# Fitting a nanobody to an ATP synthase assembly factor

A surface that mixes greasy, polar and charged groups poses a chemical problem: a binder must cover the nonpolar parts without stranding polar groups away from water. Our example is such a site on ATP synthase mitochondrial F1 complex assembly factor 1 from *Euplotes crassus*, and the binder is a 116-residue nanobody. All structures and outcomes here are computed rather than measured, so real binding may differ.

Target sequence: MFLTKRAYKATCLPCRQFSFNYPCPRNLREIMKMSLIEIESPETVKTIWSTYHKERKNTICHVFSATQYQQFHQNLTYAPIFLYPMKKPGGHYNLVSQAQNKSILFTTLEEYRQNPGSASPYLILTMYNELLISKGLGLMRGDIFGNFQGDEATKLMHMCIDSYMNESMYQYAKRFNHEPDRFNIEGYTEMALAKQV

Starting nanobody: QVQLVESGGGLVQPGGRLRLSCAASGFFSRFLLVQWYRQSPGTERELVAAIIIPLGEIDYGDSVKGRFTISRDNAKTTVYLEMNSLKPEDTATYYCSASLLWQQYWGRGTQVTVSS

This is the structural model for those sequences.
């Protein structure tokens, strides 16, 4: 048994990183029995991680190589906020992200604009670096909140990864954070929506 | 670590103008949202103006539209609230707020009094 029963409990003490009434991200050892994982091959660990989250409601996941994880983390640290236009019937809506430490929180721009202190998260991505040295793996878990749909959450996670790993996309993220006066919102939105099905 | 300091309040006659300043201990470009609020004794705080920094999108409370303007300086260290055509009902303590990582930072406020 590589996983703990407590992996899905969403309650914890309020965290300084999040608004009130939202749970802290789980530590990796609250999800996995680390002593058992440490003896397994990297390929087996990837399979365990992927299978576990595929079988659970309201969770998604991703696995990075060590090189990919370091690039993603470095780029995210330099550009910790970004915008994600998402298709919907009749148009689109915007999700905004904020990264701190090893977590990325997503909420709608509308909710954030109206009440930033109490905006509800739609997705929280949590990154784990405990296996970087020993297994060459960075792990990511996404927790889905409210009525946000799993296929939208998976799309959002991949858009986020692409935004920080794809050089042309990362130029938009860098400008958003450091040269906001030069950010082309209309051009970015058109391009981002065109890449979606 | 983040400190916000408002200034520029004072006593002014009806129809007058004031410019409030909010100075940050860093650049405002590190925040997603900057807002001005106001509060009179015995009332709840009211949103006056907001700017979403990377988008340049600005919103105003209904009672101040057309009279107040939010802006930033070129150095991006100061956010302003230009208040024109002031009325007695604009009398309040005005607060600057900046938000990042679902955390909201507040200044101590500056008093504006509109009276003949």
């Amino acid at each position: 048994m590589f996983l703990t029963k407590r992996a899905y409990k969403a309650t914890c003490l309020p965290c300084r990183q999040f608004s009130f009434n939202y749970p802290c991200p789980r530590n990796l050892r609250e999800i996995m029995k680390m002593s058992l994982i440490e003896i397994e091959s990297p390929e087996t660990v990837k399979t365990i991680w992927s299978t576990y989250h595929k079988e659970r409601k309201n969770t998604i996941c991703h696995v990075f190589s060590a090189t990919q994880y370091q690039q993603f983390h470095q780029n995210l640290t330099y550009a910790p906020i970004f915008l994600y236009p998402m298709k919907k019937p009749g148009g689109h809506y915007n999700l905004v992200s904020q990264a701190q430490n090893k977590s990325i929180l997503f909420t709608t721009l509308e909710e954030y604009r109206q009440n930033p202190g109490s905006a509800s998260p739609y997705l929280i991505l949590t990154m784990y670096n405990e296996l970087l040295i020993s297994k060459g793996l960075g792990l990511m878990r996404g927790d889905i909140f409210g009525n946000f749909q799993g296929d939208e959450a998976t799309k959002l996670m991949h858009m986020c990864i692409d935004s920080y790993m794809n050089e042309s996309m990362y130029q938009y993220a860098k400008r958003f954070n450091h040269e906001p006066d030069r950010f082309n919102i209309e051009g970015y939105t058109e391009m981002a929506l065109a890449k979606q099905v | 670590q983040v400190q916000l300091v408002e200034s520029g309040g004072g006593l002014v006659q009806p129809g007058g103008r004031l410019r409030l300043s909010c100075a940050a201990s860093g650049f405002f470009s590190r925040f997603l949202l900057v807002q001005w609020y106001r509060q009179s004794p015995g009332t709840e705080r009211e949103l006056v103006a907001a700017i979403i920094i990377p988008l340049g999108e600005i919103d105003y409370g209904d009672s101040v539209k057309g009279r107040f303007t939010i802006s930033r300086d070129n150095a991006k260290t100061t956010v302003y609230l230009e208040m024109n055509s002031l009325k007695p009902e604009d009398t309040a303590t005005y607060y600057c707020s900046a938000s990042l990582l679902w955390q909201q930072y507040w200044g101590r406020g500056t008093q504006v009094t509109v009276s003949s």

Numbering is sequential along each chain and follows no antibody scheme. The nanobody's binding loops are CDR1, CDR2 and CDR3. Each candidate is made from the running best, initially the starting design, and compared with it.

## Candidate 1: S29E/L101K/Q104P

Binder S29 in CDR1 grazes target P180. In CDR3, L101 rests against target Q98 and makes a backbone hydrogen bond to it, while Q104 brushes target P116 and G117.

S29E/L101K/Q104P merits a look because it is predicted to impair binding severely. No reliable complex emerges. New charges or a proline-constrained backbone could disturb the loops, but their effects cannot be separated here.

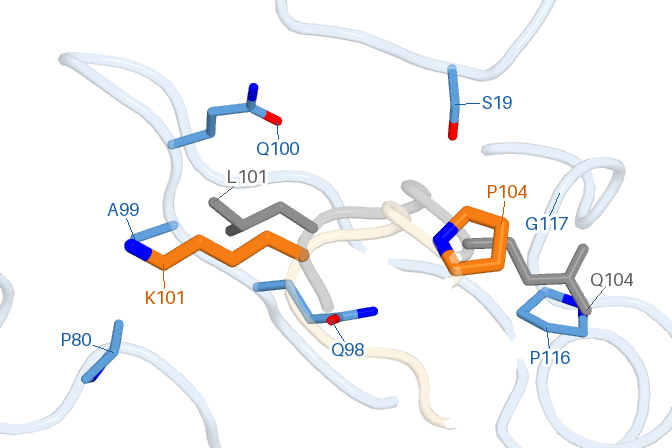
L101K and Q104P near target Q98, P116 and G117, with old side chains gray, new ones orange and target residues blue. Only one of the repeated predictions is pictured each time, with dashes for its possible hydrogen bonds; the discussion ignores those that don't recur across predictions.

## Candidate 2: L101E

Binder L101, the CDR3 leucine against target Q98, now changes alone, to glutamate.

Engineered into the running best, L101E greatly loosens predicted binding, and the nanobody cannot be placed with confidence. Burying a carboxylate is costly, so the position probably needs a nonpolar side chain, which would also fit the result with lysine.

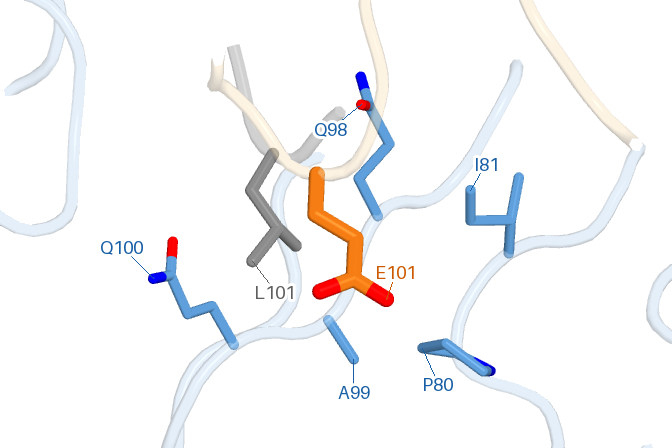
L101E beside target I81, Q98 and Q100.

## Candidate 3: E57I

Binder E57 in CDR2 forms a salt bridge with target R113. Isoleucine removes its charge.

In the E57I variant, modelled recognition of the target roughly equals that of the running best, and the mutation is not kept. I57 lies against target R113, while binder L55 gains contact with target L109 and binder L100 with target Q98. The added packing may offset the lost salt bridge.

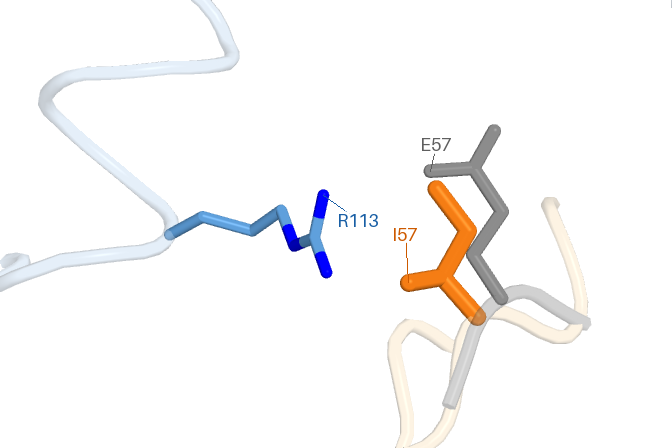
E57I beside target R113.

## Candidate 4: I53V

Binder I53 in CDR2 sits against target P180. Valine is similarly branched but one carbon smaller.

For the I53V variant, predicted affinity stays about level, so the starting design remains. V53 still reaches target P180, and binder W102 picks up target F20. The extra carbon appears dispensable.

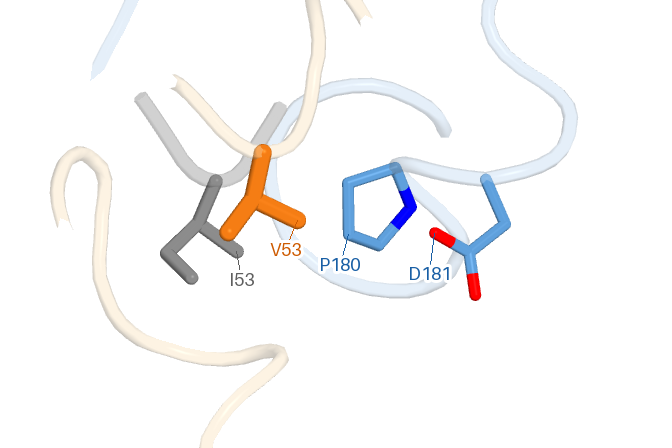
I53V near target P180 and D181.

## Candidate 5: L33V/W102Y

Binder L33 in CDR1 touches target Y112 and P116. W102 in CDR3 lies across target strand residues Q98, L105 and T107 and hydrogen-bonds to the backbone of target A119.

Set against the running best, L33V/W102Y underperforms it by a wide computed margin, with no dependable binding arrangement. Tyrosine may match neither the breadth nor the hydrogen-bond geometry of tryptophan, although the shorter valine could also be responsible.

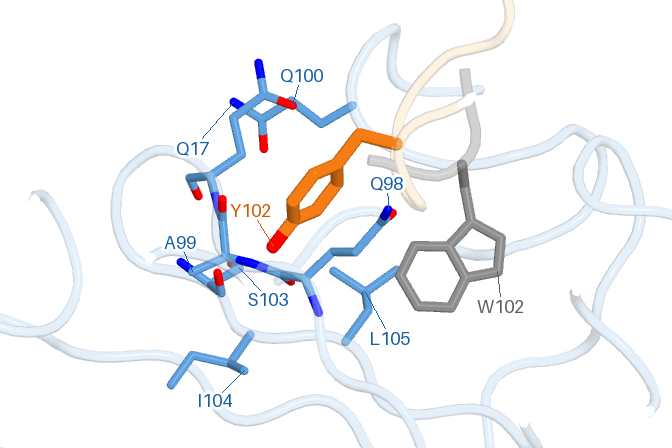
W102Y, overlaid on the earlier design's pose, near target Q98, Q100 and L105.

## Candidate 6: I53V/P54E/S99T

In CDR2, I53 meets target P180, and P54 meets target F176 and P180. S99 in CDR3 touches target P116 and makes a backbone hydrogen bond to target Y112.

I53V/P54E/S99T is instructive because it sharply impairs modelled binding, leaving the nanobody's position uncertain. Since I53V alone is tolerated, suspicion falls on the charge introduced at 54 or the branching added at 99.

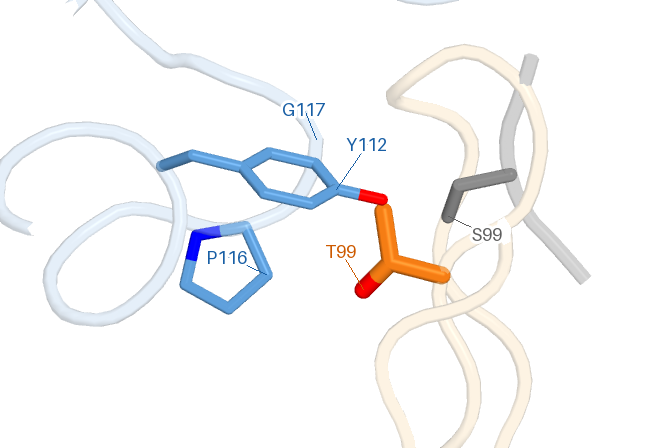
S99T near target Y112, P116 and G117.

## Candidate 7: I53P

Binder I53, in contact with target P180, becomes a proline directly before binder P54.

Built into the running best, I53P tightens predicted binding and is carried forward. P53 still meets target P180. Binder P54, L55 and W102 gain target F183, L109 and P121, respectively, while binder I52 loses target L109. Isoleucine, valine and proline all reach the same partner, so the benefit plausibly comes from proline restricting the loop's shape.

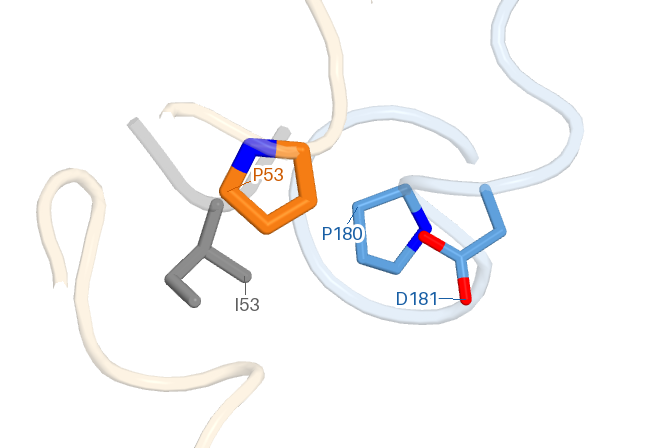
I53P near target P180 and D181.

## Candidate 8: L33G

In the running best, binder L33 leans on target Y112 and P116 and makes a backbone hydrogen bond to the tyrosine. Glycine removes its side chain.

In the L33G variant, computed recognition is far poorer than in the running best, and no convincing complex forms. Lost packing or added flexibility may be the cause, at least in this sequence context.

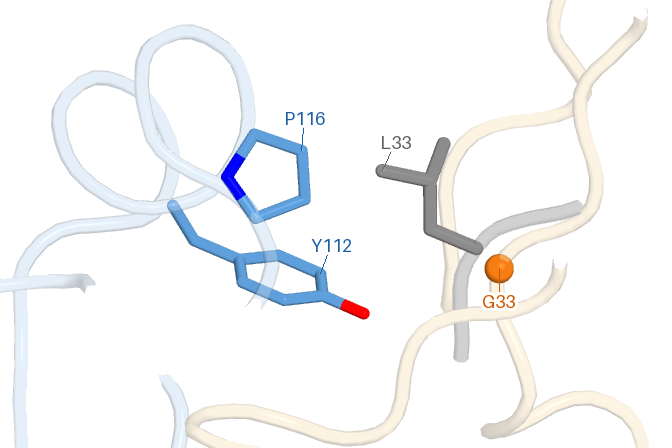
L33G, overlaid on the earlier design's pose, beside target Y112 and P116.

## Candidate 9: L33G/E57T

Binder L33 again gives up the side chain touching target Y112 and P116, while binder E57, the salt-bridge partner of target R113, becomes threonine.

For the L33G/E57T variant, predicted affinity rises greatly, making it the running best. G33 keeps the backbone hydrogen bond, and T57 only grazes target R113, which now pairs with binder D59. Binder Q35 gains target P116, and binder I52 gains target Y112.

Shrinking both side chains may let their neighbors settle against the target. E57T is never tested alone, but the effect of L33G clearly depends on its company.

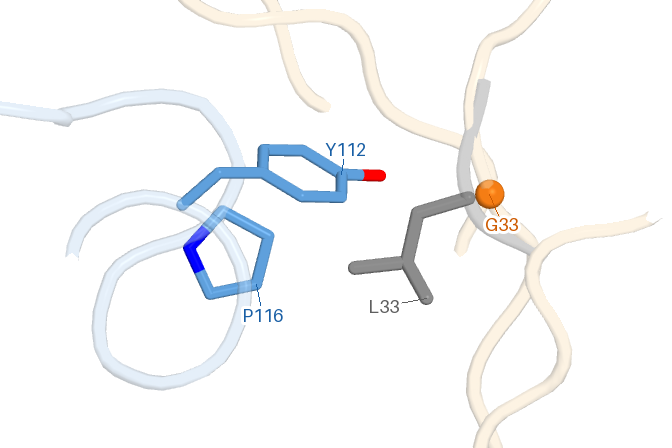
L33G beside target Y112 and P116.

## Candidate 10: R30S

Binder R30 in CDR1 has no consistent target contact. Serine removes its charge and most of its length.

In predicted standing, R30S about matches the running best and is not adopted. S30 merely brushes target I81, apparently too lightly to matter.

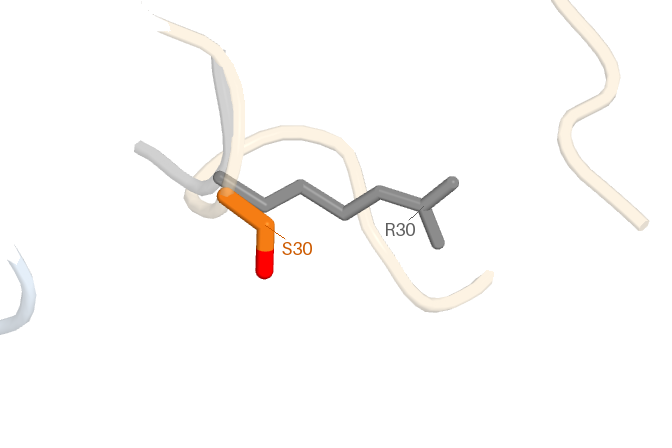
R30S, with no target residue close enough to be drawn.

## Candidate 11: S29E/R30S/L55I

Binder S29 rests on target P180, while binder R30 lacks a steady partner. L55 in CDR2 sits among target L83, L109 and I185.

S29E/R30S/L55I deserves attention because it improves predicted binding, and all three mutations are carried forward. E29 makes no lasting contact, and S30 skims target I81, N177 and H178. I55 keeps target L83 and L109 but trades I185 for F176, and binder T57 now packs against target R113. Isoleucine may suit this hydrophobic patch better, though no candidate isolates it.

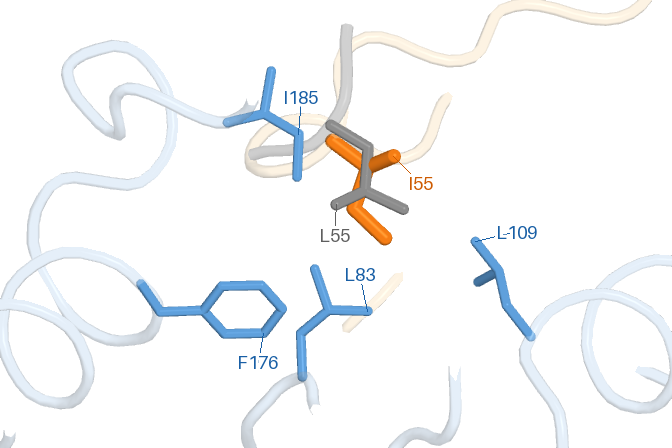
L55I among target L83, L109, F176 and I185.

## Candidate 12: L32E/T57M

Binder L32 in CDR1 occupies a hydrophobic cluster of target I81, V96, Y112 and F176. Binder T57 lies against target R113.

Introduced into the running best, L32E/T57M drastically loosens modelled binding, and no trustworthy pose results. A carboxylate in that cluster is the likelier cause, although the longer methionine may also crowd the target arginine.

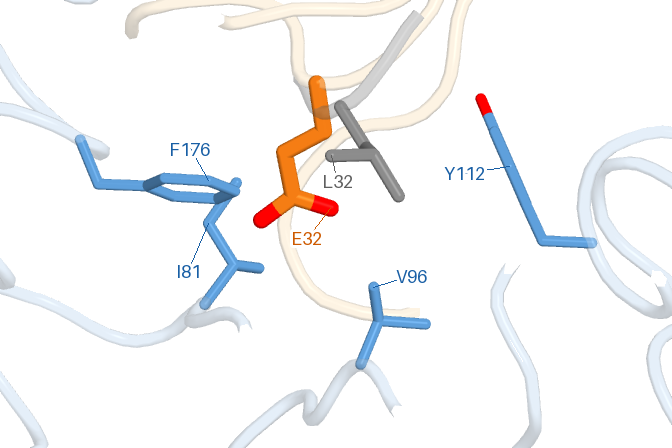
L32E, overlaid on the earlier design's pose, among target I81, V96, Y112 and F176.

## Candidate 13: L32F/I55L

Binder L32, in the same cluster, becomes aromatic. Binder I55, against target L83, L109 and F176, reverts to leucine.

In the L32F/I55L variant, recognition is expected to be much poorer than in the running best. F32 keeps target Y112 and F176 and reaches L109, but loses I81 and V96. L55 trades target F176 for I185. Binder Q35 and T57 lose their packing, and binder S99 its backbone hydrogen bond to target Y112. The bulky ring may displace the loops, though the reversion could contribute.

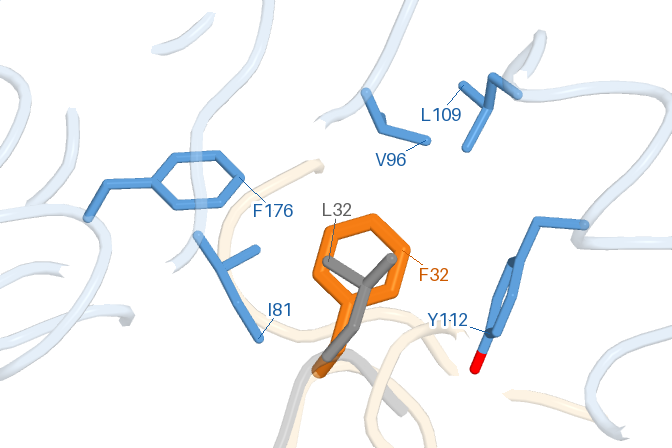
L32F near target I81, V96, L109, Y112 and F176.

## Candidate 14: G33S/L101F/Y105F

Binder G33 makes a backbone hydrogen bond to target Y112. Binder L101 nestles against target V96, S97, Q98, T107 and Y112, with backbone hydrogen bonds to target Q98, S118 and A119. Y105 in CDR3 has no stable contact.

For the G33S/L101F/Y105F variant, computed affinity falls steeply. S33 keeps its bond and adds packing against target Y112. F101 adds target L105 but loses those backbone hydrogen bonds. Also lost are binder L100's backbone bond with target G117 and the packing of binder Q35 and I55 against target P116 and L83, respectively. Added bulk at 33 or 101 probably pushes the CDR3 backbone away from its partners.

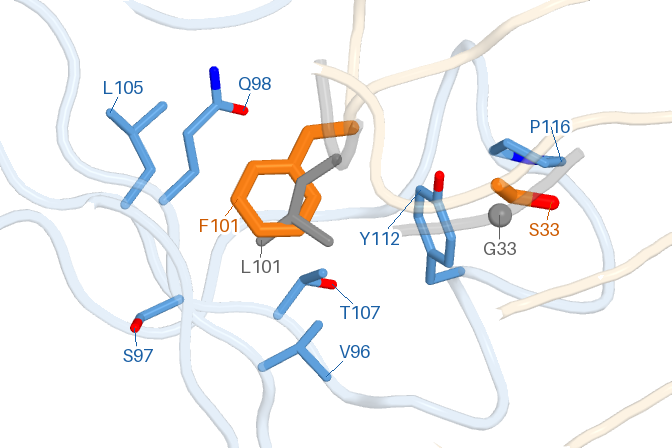
L101F and G33S near target V96, Q98, T107, Y112 and P116.

## Candidate 15: L32V/I52M

Binder L32 contacts target I81, V96, Y112 and F176, while I52 in CDR2 contacts target Y112 and R113. Both replacements are nonpolar.

Compared with the running best, L32V/I52M is predicted to underperform it heavily and yields no credible complex. Hydrophobicity alone seems insufficient: valine may underfill the cluster, or flexible methionine may fit less snugly than isoleucine.

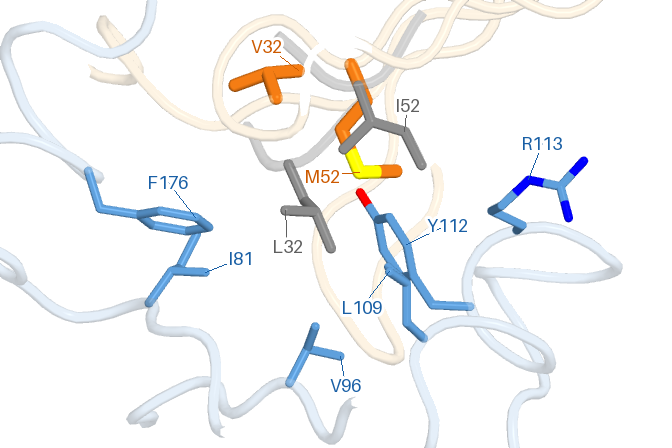
I52M and L32V near target I81, V96, Y112, R113 and F176.

## Candidate 16: F27L

Binder F27 in CDR1, which has no persistent target contact, becomes leucine.

F27L is worth noting because it leaves predicted binding essentially unmoved. L27 also finds no steady partner, which probably explains the tolerance. The mutation is not kept.

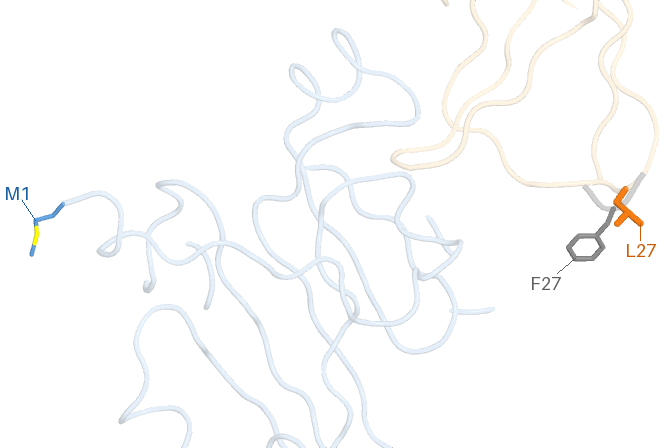
F27L with target M1.

## Candidate 17: Y105K

Binder Y105 in CDR3, likewise without a regular partner, exchanges its ring for a positively charged chain.

Placed in the running best, Y105K roughly preserves modelled binding and is not adopted. K105 makes no sustained contact, so its charge presumably stays in water.

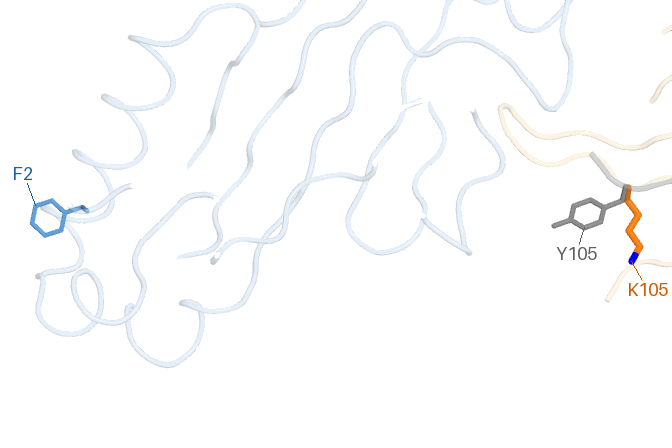
Y105K with target F2.

## The combined design: S29E/R30S/L33G/I53P/L55I/E57T

The overall best is candidate 11, which inherits the mutations of candidates 7 and 9. It is predicted to bind far better than the starting design, and its interface is modelled with confidence.

Final sequence: QVQLVESGGGLVQPGGRLRLSCAASGFFESFLGVQWYRQSPGTERELVAAIIPPIGTIDYGDSVKGRFTISRDNAKTTVYLEMNSLKPEDTATYYCSASLLWQQYWGRGTQVTVSS

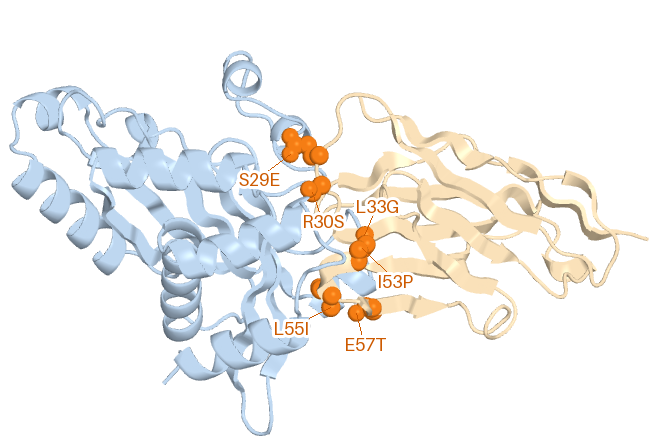
The whole final complex, with the target pale blue, the binder pale orange and side chains that differ from the start as orange spheres.

The predictions favor leucine at binder 32, fitted among target I81, V96, Y112 and F176, and leucine and tryptophan at binder 101 and 102, lying across the strands around target Q98 and T107. Backbone hydrogen bonds from binder residues 99 to 102 secure this packing.

In CDR2, they favor prolines at 53 and 54 near target P180, isoleucine at 52 against target Y112, and a branched nonpolar residue at 55 against target L83 and L109. Glycine at binder 33 is favored when paired with threonine at 57. Charge suits positions where it has a partner, as binder D59 has in target R113 and binder framework residue R72 has in target D181.

Binder positions 27, 30 and 105 tolerate the single mutations tried. The predictions argue against glutamate at binder 101 and against L33G alone. More tentatively, because the mutations come in groups, they disfavor charge at 32 or 54, resizing the leucine at 32, lysine or phenylalanine at 101, and a smaller ring at 102.